The starting design is a 90-residue minibinder that lies along an exposed strand of its target, the quinol monooxygenase YgiN from Roseobacteraceae. Every structure and binding effect here is computed, not measured.

Target sequence: MYKFIITIDCQPGTRDRILAQAPEAQAATRAEPGCIAYDFYTCTDNPDRLVFVESWKDEAAHAFHMRQAHTQRFIAHHEQFHDRLTFETINVAST

Starting binder: GRVNEEAVERVLRLIEAVAAPLRAIPGVSVEVGVSVDELRRLLVDVEPDDVIIIEIIRRPPPRRARRASRRRRSWILRVRRRVPASRRRR

Here is the predicted structure of the unmutated complex.
Amino acid sequence: MYKFIITIDCQPGTRDRILAQAPEAQAATRAEPGCIAYDFYTCTDNPDRLVFVESWKDEAAHAFHMRQAHTQRFIAHHEQFHDRLTFETINVAST
Amino acid sequence: GRVNEEAVERVLRLIEAVAAPLRAIPGVSVEVGVSVDELRRLLVDVEPDDVIIIEIIRRPPPRRARRASRRRRSWILRVRRRVPASRRRR
């Protein structure tokens, strides 16, 4: 399993513009054969923070996801609205 | 300490996977702010429950290119390692 926690620190007032595409992004990503989970969350006390949790069968499944046209369109959309994006993973030393 | 070469390769592949879609956007650049040697040093004695953090942070536009920079966005990618609290108490 290949899991990420991704945090987006949005510019003030822009989180809802990203969230408007979350249902479509979730549906397209969850349809990928290697996707185990792809879920968006909001921070209860920070209106400019968006979090998503991704779980993938393996590294190849995540790489496939990052090459998909729908993924690239979603990234191009939200890149306009944030100042920081953080990927956290705990599985790099496994084997 | 020992460098886990597989972990280094995994992190390098992850850096490329997250940077490439951003670099595909017209007017967007991503600078990788860590060298291979720095990454190797970061991953000395890395454990499976260490958290590897890739941060992609927007750079302010250069002053002299202000008009062009409105359509151009520059990012720097940094890599950090966080030891879980459970190991800091041992």

On the binder's second strand, Ile52, Ile54 and Ile56 form backbone hydrogen bonds with target Thr89, Phe87 and Leu85. Its first helix and the following loop lay nonpolar side chains on target Phe4, Ile75, Phe87 and Val92, while its third strand reaches target Glu79 and Glu88. This design is the first running best.

## Trial 1

Is A7F/L22D likely to harm binding? Yes, it is predicted to be very harmful.

In the binder's helix, Ala7 only grazes target Val92 and Ala93, whereas Phe7 rests on target Asn91. Binder Leu22 lies against target Ile75 and Glu79, but Asp22 finds no lasting partner. A carboxylate probably suits neither a hydrophobic neighbour nor an acidic one, though the two mutations' effects cannot be separated. Both are dropped.

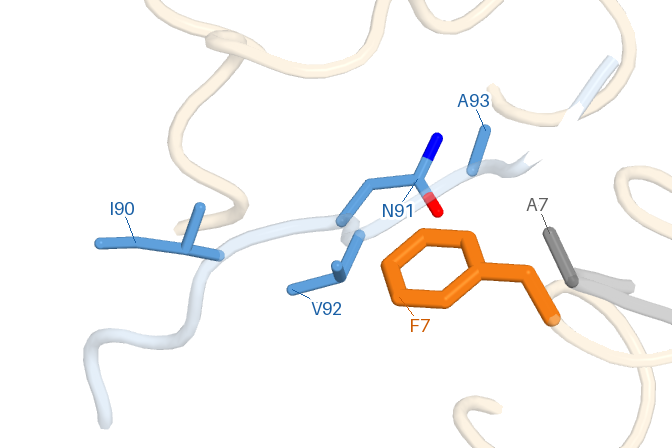
A7F beside target Ile90, Asn91, Val92 and Ala93, with the old side chain gray, the new one orange and target residues blue. The close-ups each come from a single predicted structure, whose polar contacts are dashed; the text follows the consensus of the predictions, so the two can differ.

## Trial 2

Does V18I push the predicted affinity up or down? Neither direction, it seems.

Both side chains at this helix position touch target Phe87, and binder Ile56 gains a contact with target Leu85. The extra carbon appears to fit without paying off, so Val18 stays.

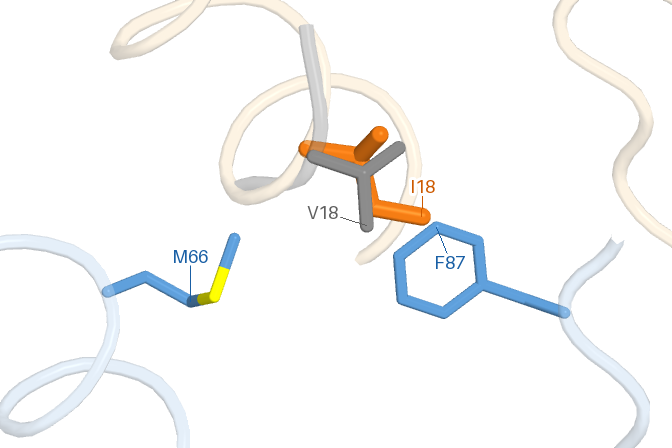
V18I with target Met66 and Phe87.

## Trial 3

Is the V51Q variant expected to bind more tightly or more loosely than the running best? Neither; it is modelled to bind about as well.

On the binder's second strand, Val51 leans on target Ile90, while Gln51 merely brushes that residue and target Thr89. The lost packing seems to matter little. Val51 remains.

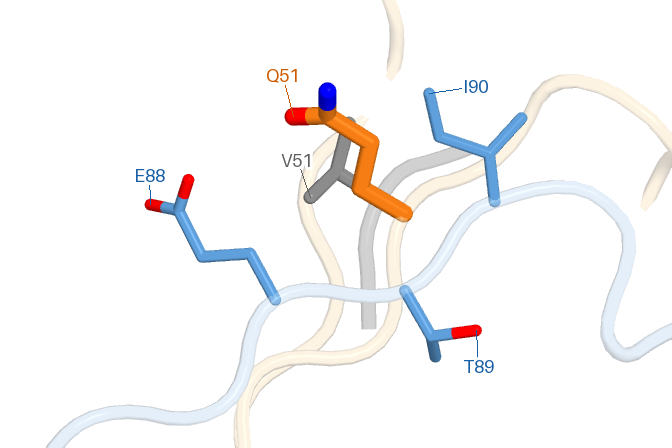
V51Q with target Glu88, Thr89 and Ile90.

## Trial 4

Is the N4D/E55Q variant a weaker or stronger partner for the target? Stronger, the prediction says, and it becomes the running best.

Binder loop residue Asn4 hardly reaches target Ala93, but Asp4 sits against target Ser94 and hydrogen-bonds to its backbone and side chain. On the second strand, Glu55's salt bridge with target Arg84 gives way to Gln55's packing and hydrogen bond with target Thr86. Binder Arg58 also gains hydrogen bonds to the target backbone at Glu79 and His82. Better polar pairing may explain the gain, but this trial cannot credit either mutation alone.

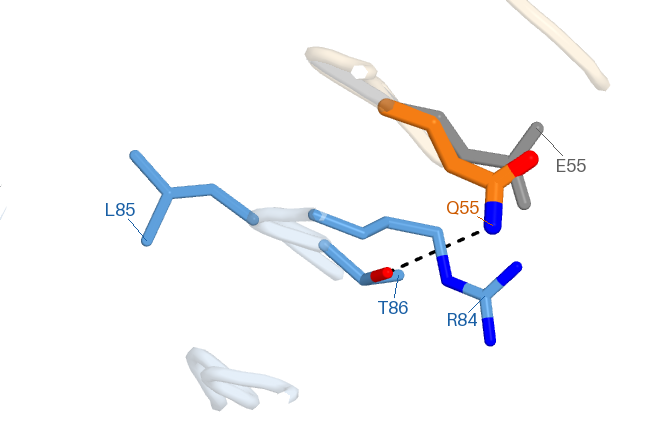
E55Q with target Arg84, Leu85 and Thr86.

## Trial 5

Is D50R/I52L likely to be harmful to binding? Yes, the computed loss is large.

Binder loop position 50 scarcely meets the target as either aspartate or arginine. Leu52 keeps the backbone pairing with target Thr89 but lacks Ile52's contact with target Val92, and binder Ile53 comes away from target Glu88. Beta-branched isoleucine may suit this strand better, although the charge reversal could also contribute. Neither mutation is kept.

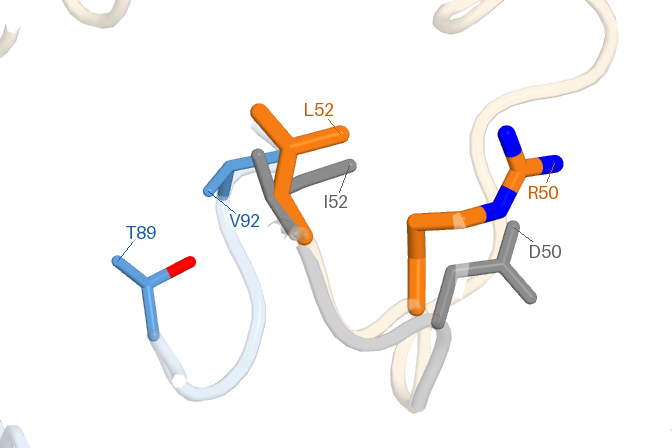
D50R/I52L with target Thr89 and Val92.

## Trial 6

In your opinion, does A17Y move the modelled affinity up or down? Neither way, apparently.

Ala17, on the binder's helix, skims target His62 and Met66. Tyr17 hydrogen-bonds to target Glu59 and lies against target Glu59, His62 and Ala63. These added contacts bring no clear benefit, and Ala17 stays.

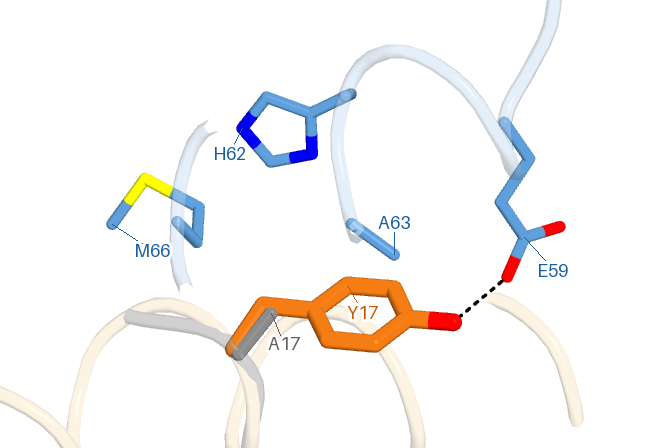
A17Y with target Glu59, His62, Ala63 and Met66.

## Trial 7

Would you expect the I25E variant to bind more tightly or more loosely than the running best? More loosely, unfortunately, in the prediction.

Binder loop residue Ile25 covers target Ile75, Ala76 and Glu79. Glu25 loses the first of these and puts its negative charge near the last. Binder Leu22 also leaves target Ile75, and binder Trp75 loses its hydrogen bond to target Glu79. Repulsion and poorer packing probably outweigh the contacts gained nearby. Ile25 is retained.

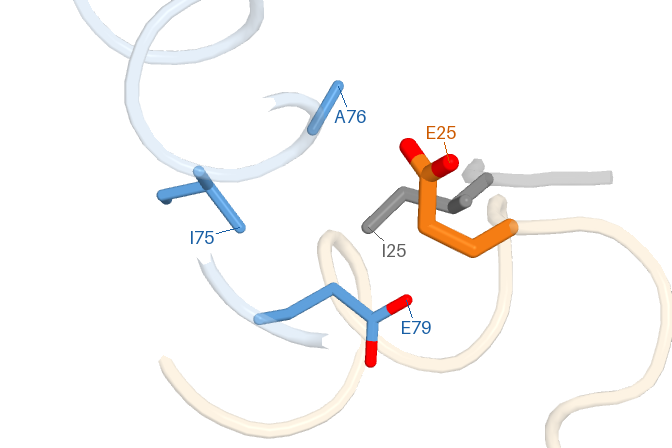
I25E with target Ile75, Ala76 and Glu79.

## Trial 8

Is the E6N variant predicted to be a weaker or stronger partner? Apparently neither.

Early in the binder's helix, Glu6 rests on target Ser94, which the shorter Asn6 only just reaches. Neither that contact nor the charge seems essential. The running best is unchanged.

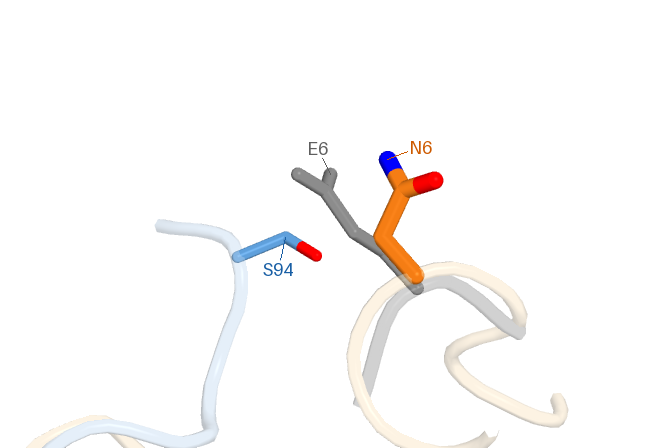
E6N with target Ser94.

## Trial 9

Is A17R likely to harm binding? No, it is predicted to be neutral.

Where the helix's alanine makes only glancing contact, Arg17 forms a salt bridge with target Glu59, hydrogen-bonds to target Tyr2 and His62, and touches target Ala63. Binder Arg58 loses its bond to the target's His82 backbone. As with tyrosine, the cost of desolvating and ordering a larger side chain may cancel the gains. Ala17 stays.

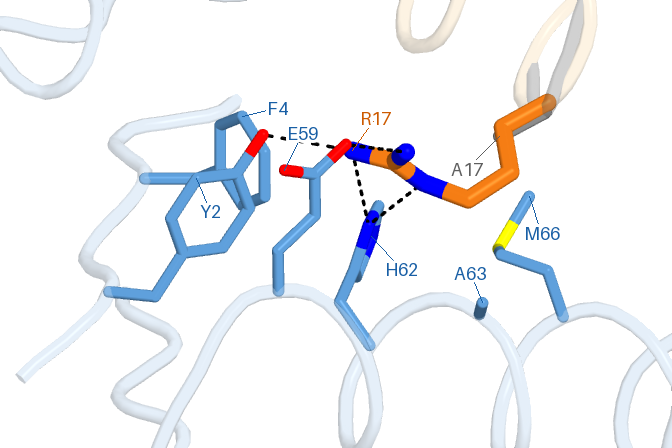
A17R with target Tyr2, Phe4, Glu59, His62, Ala63 and Met66.

## Trial 10

Does I57Y send the computed affinity up or down? It stays about level.

Isoleucine and tyrosine both lie against target Arg84 from the binder's second strand. The ring finds no new partner, which may be why it adds nothing. Ile57 remains.

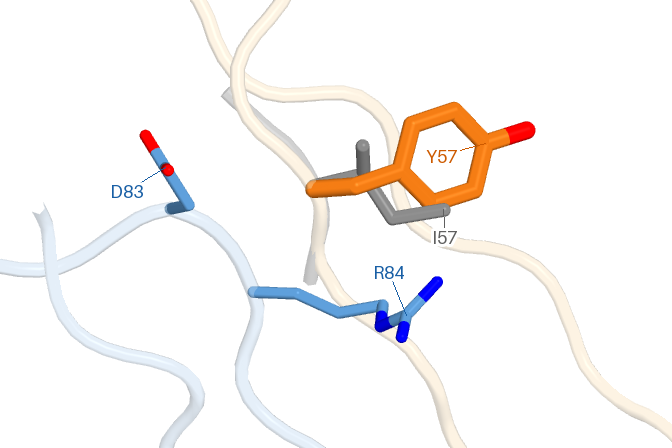
I57Y with target Asp83 and Arg84.

## Trial 11

Can you tell whether the V51M variant binds more tightly or more loosely than the running best? Neither; it is predicted to bind about as well.

Binder Val51 now touches target Glu88, and Met51 extends to target Thr89 and Ile90 too. Taken with V51Q, this suggests a tolerant strand position. Valine is kept.

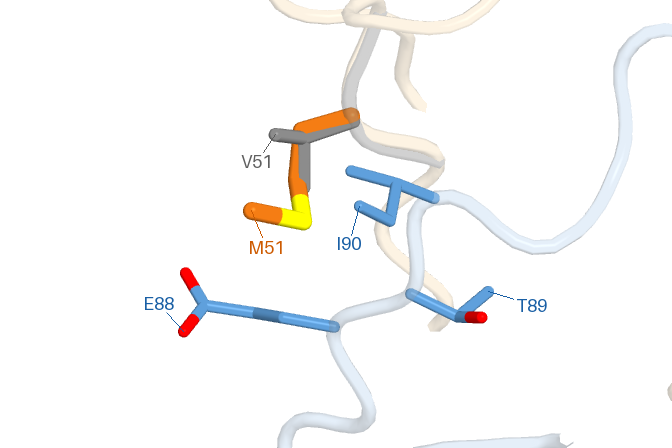
V51M with target Glu88, Thr89 and Ile90.

## Trial 12

Is the E6H/R58L variant a weaker or stronger partner for the target? Much weaker, it appears from the modelling.

Binder His6 largely gives up Glu6's contact with target Ser94. On the second strand, Leu58 still pairs with and touches target Asp83, but loses Arg58's salt bridge to it and the hydrogen bonds to the target backbone at Glu79 and His82. Since E6N is tolerated, R58L is the likelier cause, though it is not tested alone. Both are discarded.

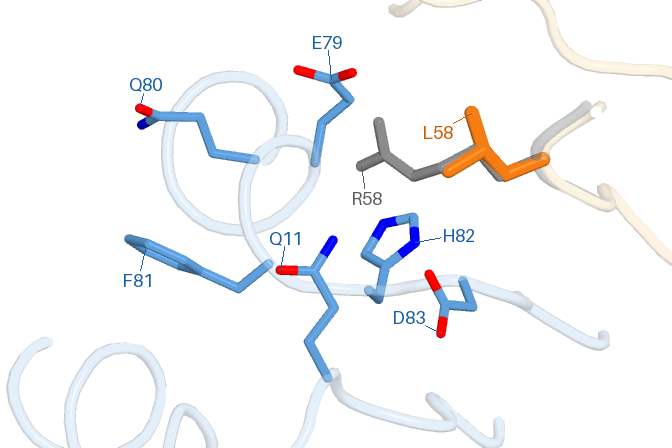
R58L with target Gln11 and Glu79 through Asp83.

## Trial 13

Is I56D likely to be harmful to binding? Yes, the predicted harm is severe.

Binder Ile56 pairs with the backbone of target Leu85 and sits by target Phe87. The variant cannot be placed reliably on the target, so its contacts are unknown. Aspartate, charged and a poor strand former, plausibly disrupts this hydrophobic stretch. Ile56 stays.

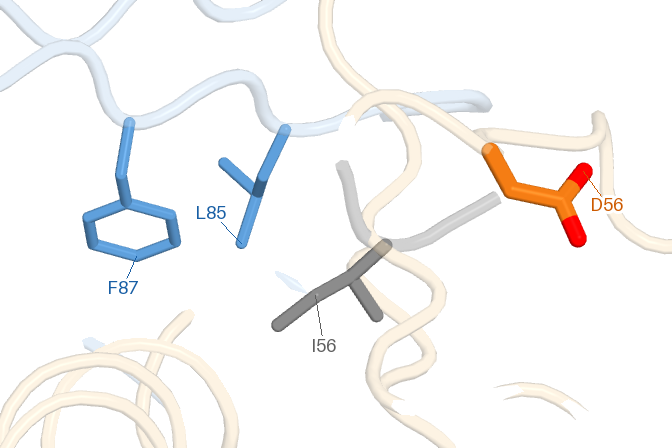
I56D laid onto the earlier design's pose, with target Leu85 and Phe87.

## Trial 14

Do you think R10K pushes the predicted affinity up or down? Up, and the variant becomes the running best.

From the binder's helix, Arg10 touches target Val92 and hydrogen-bonds to the target backbone at Val92 and Ala93. Lys10 keeps the charge but only skims target Asn91 through Ser94. The contacts do not explain this improvement.

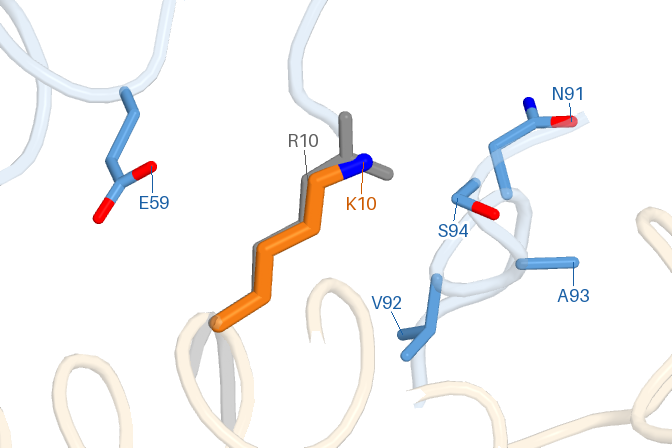
R10K with target Glu59 and Asn91 through Ser94.

## Trial 15

Is the R58W variant modelled to bind more tightly or more loosely than the running best? Far more loosely.

Binder Trp58 preserves the backbone pairing and packing with target Asp83 but loses arginine's hydrogen bond to the target's Glu79 backbone. The backbone bond between binder Pro48 and target Asn91 also goes. Together with the leucine variant, this suggests that bulk cannot replace arginine's charged, hydrogen-bonding tip. Arg58 is retained.

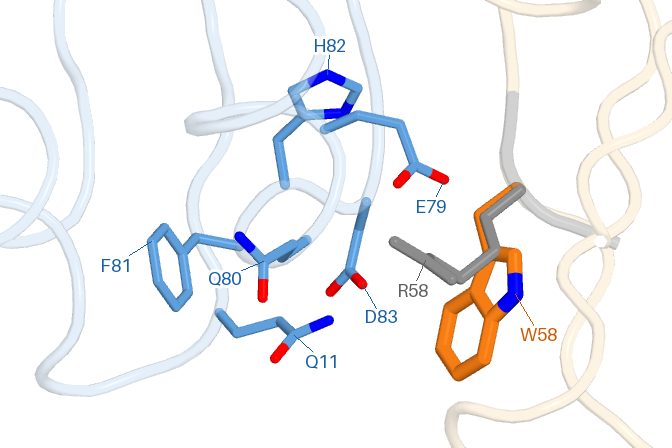
R58W with target Gln11 and Glu79 through Asp83.

## Trial 16

Is the Q55E variant a weaker or stronger partner? Weaker, as computed.

This reversion restores the strand's salt bridge with target Arg84 at the cost of the hydrogen bond and packing with target Thr86. Binder Asp4 and Pro48 also lose contacts with the target's tail. The single change supports a real contribution from glutamine in the earlier pair, while N4D's share stays unknown. Gln55 is kept.

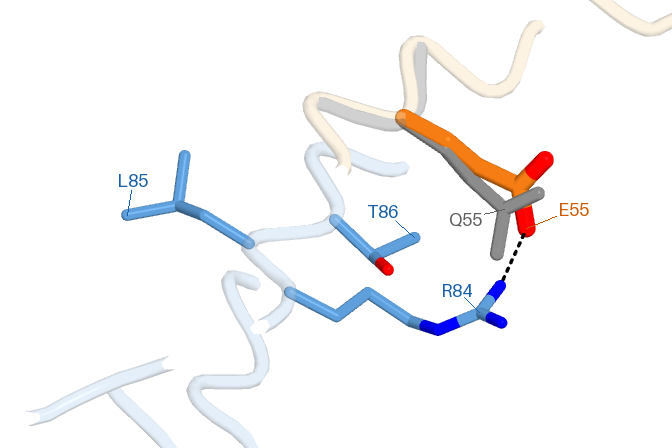
Q55E with target Arg84, Leu85 and Thr86.

## Trial 17

Is P21L likely to harm binding? Yes, a large loss is predicted.

In the binder's helix, Pro21 touches target Ile75, and Leu21 reaches target Met66 and Gln72 as well. However, binder Leu22 loses target Ile75 and Glu79, and binder Ile53 loses target Glu88. The larger side chain may wedge its neighbour off the surface. Pro21 stays.

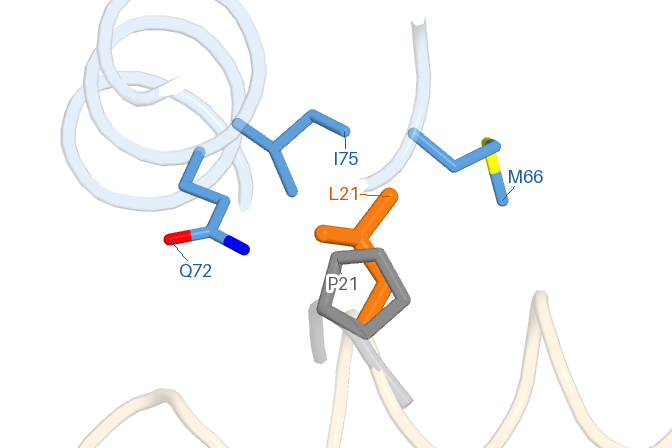
P21L with target Met66, Gln72 and Ile75.

## The overall best

The best design carries N4D/R10K/E55Q. It is predicted to bind far better than the start, with a confidently modelled interface.

Final binder: GRVDEEAVEKVLRLIEAVAAPLRAIPGVSVEVGVSVDELRRLLVDVEPDDVIIIQIIRRPPPRRARRASRRRRSWILRVRRRVPASRRRR

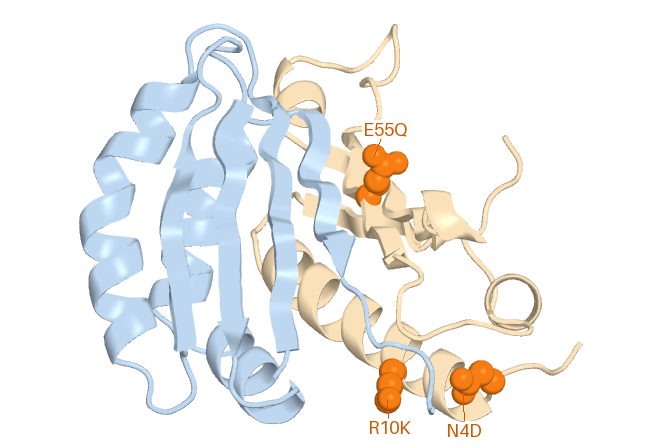
The final complex, with the target pale blue, the binder pale orange and the N4D/R10K/E55Q side chains as orange spheres.

## What this target wants

The predictions favor a binder strand that pairs with target Asp83 through Thr89, with isoleucines at binder positions 52, 54 and 56, glutamine rather than glutamate at 55, and arginine at 58. Beside it, they favor compact Pro21 and nonpolar Leu22 and Ile25 over target Ile75. Binder Arg73 and Trp75 engage target Glu79, though they, like Ile54, go untested.

Lysine is preferred to arginine at binder position 10, and Asp4 hydrogen-bonds to the target's tail, with uncertain benefit. Binder positions 6, 17, 18 and 51 accept the single mutations tried without improving.

The predictions argue against acidic side chains at binder positions 25 and 56, and probably 22, against hydrophobic replacements for Arg58, and against a bulkier residue such as leucine at 21, even when it touches more of the target.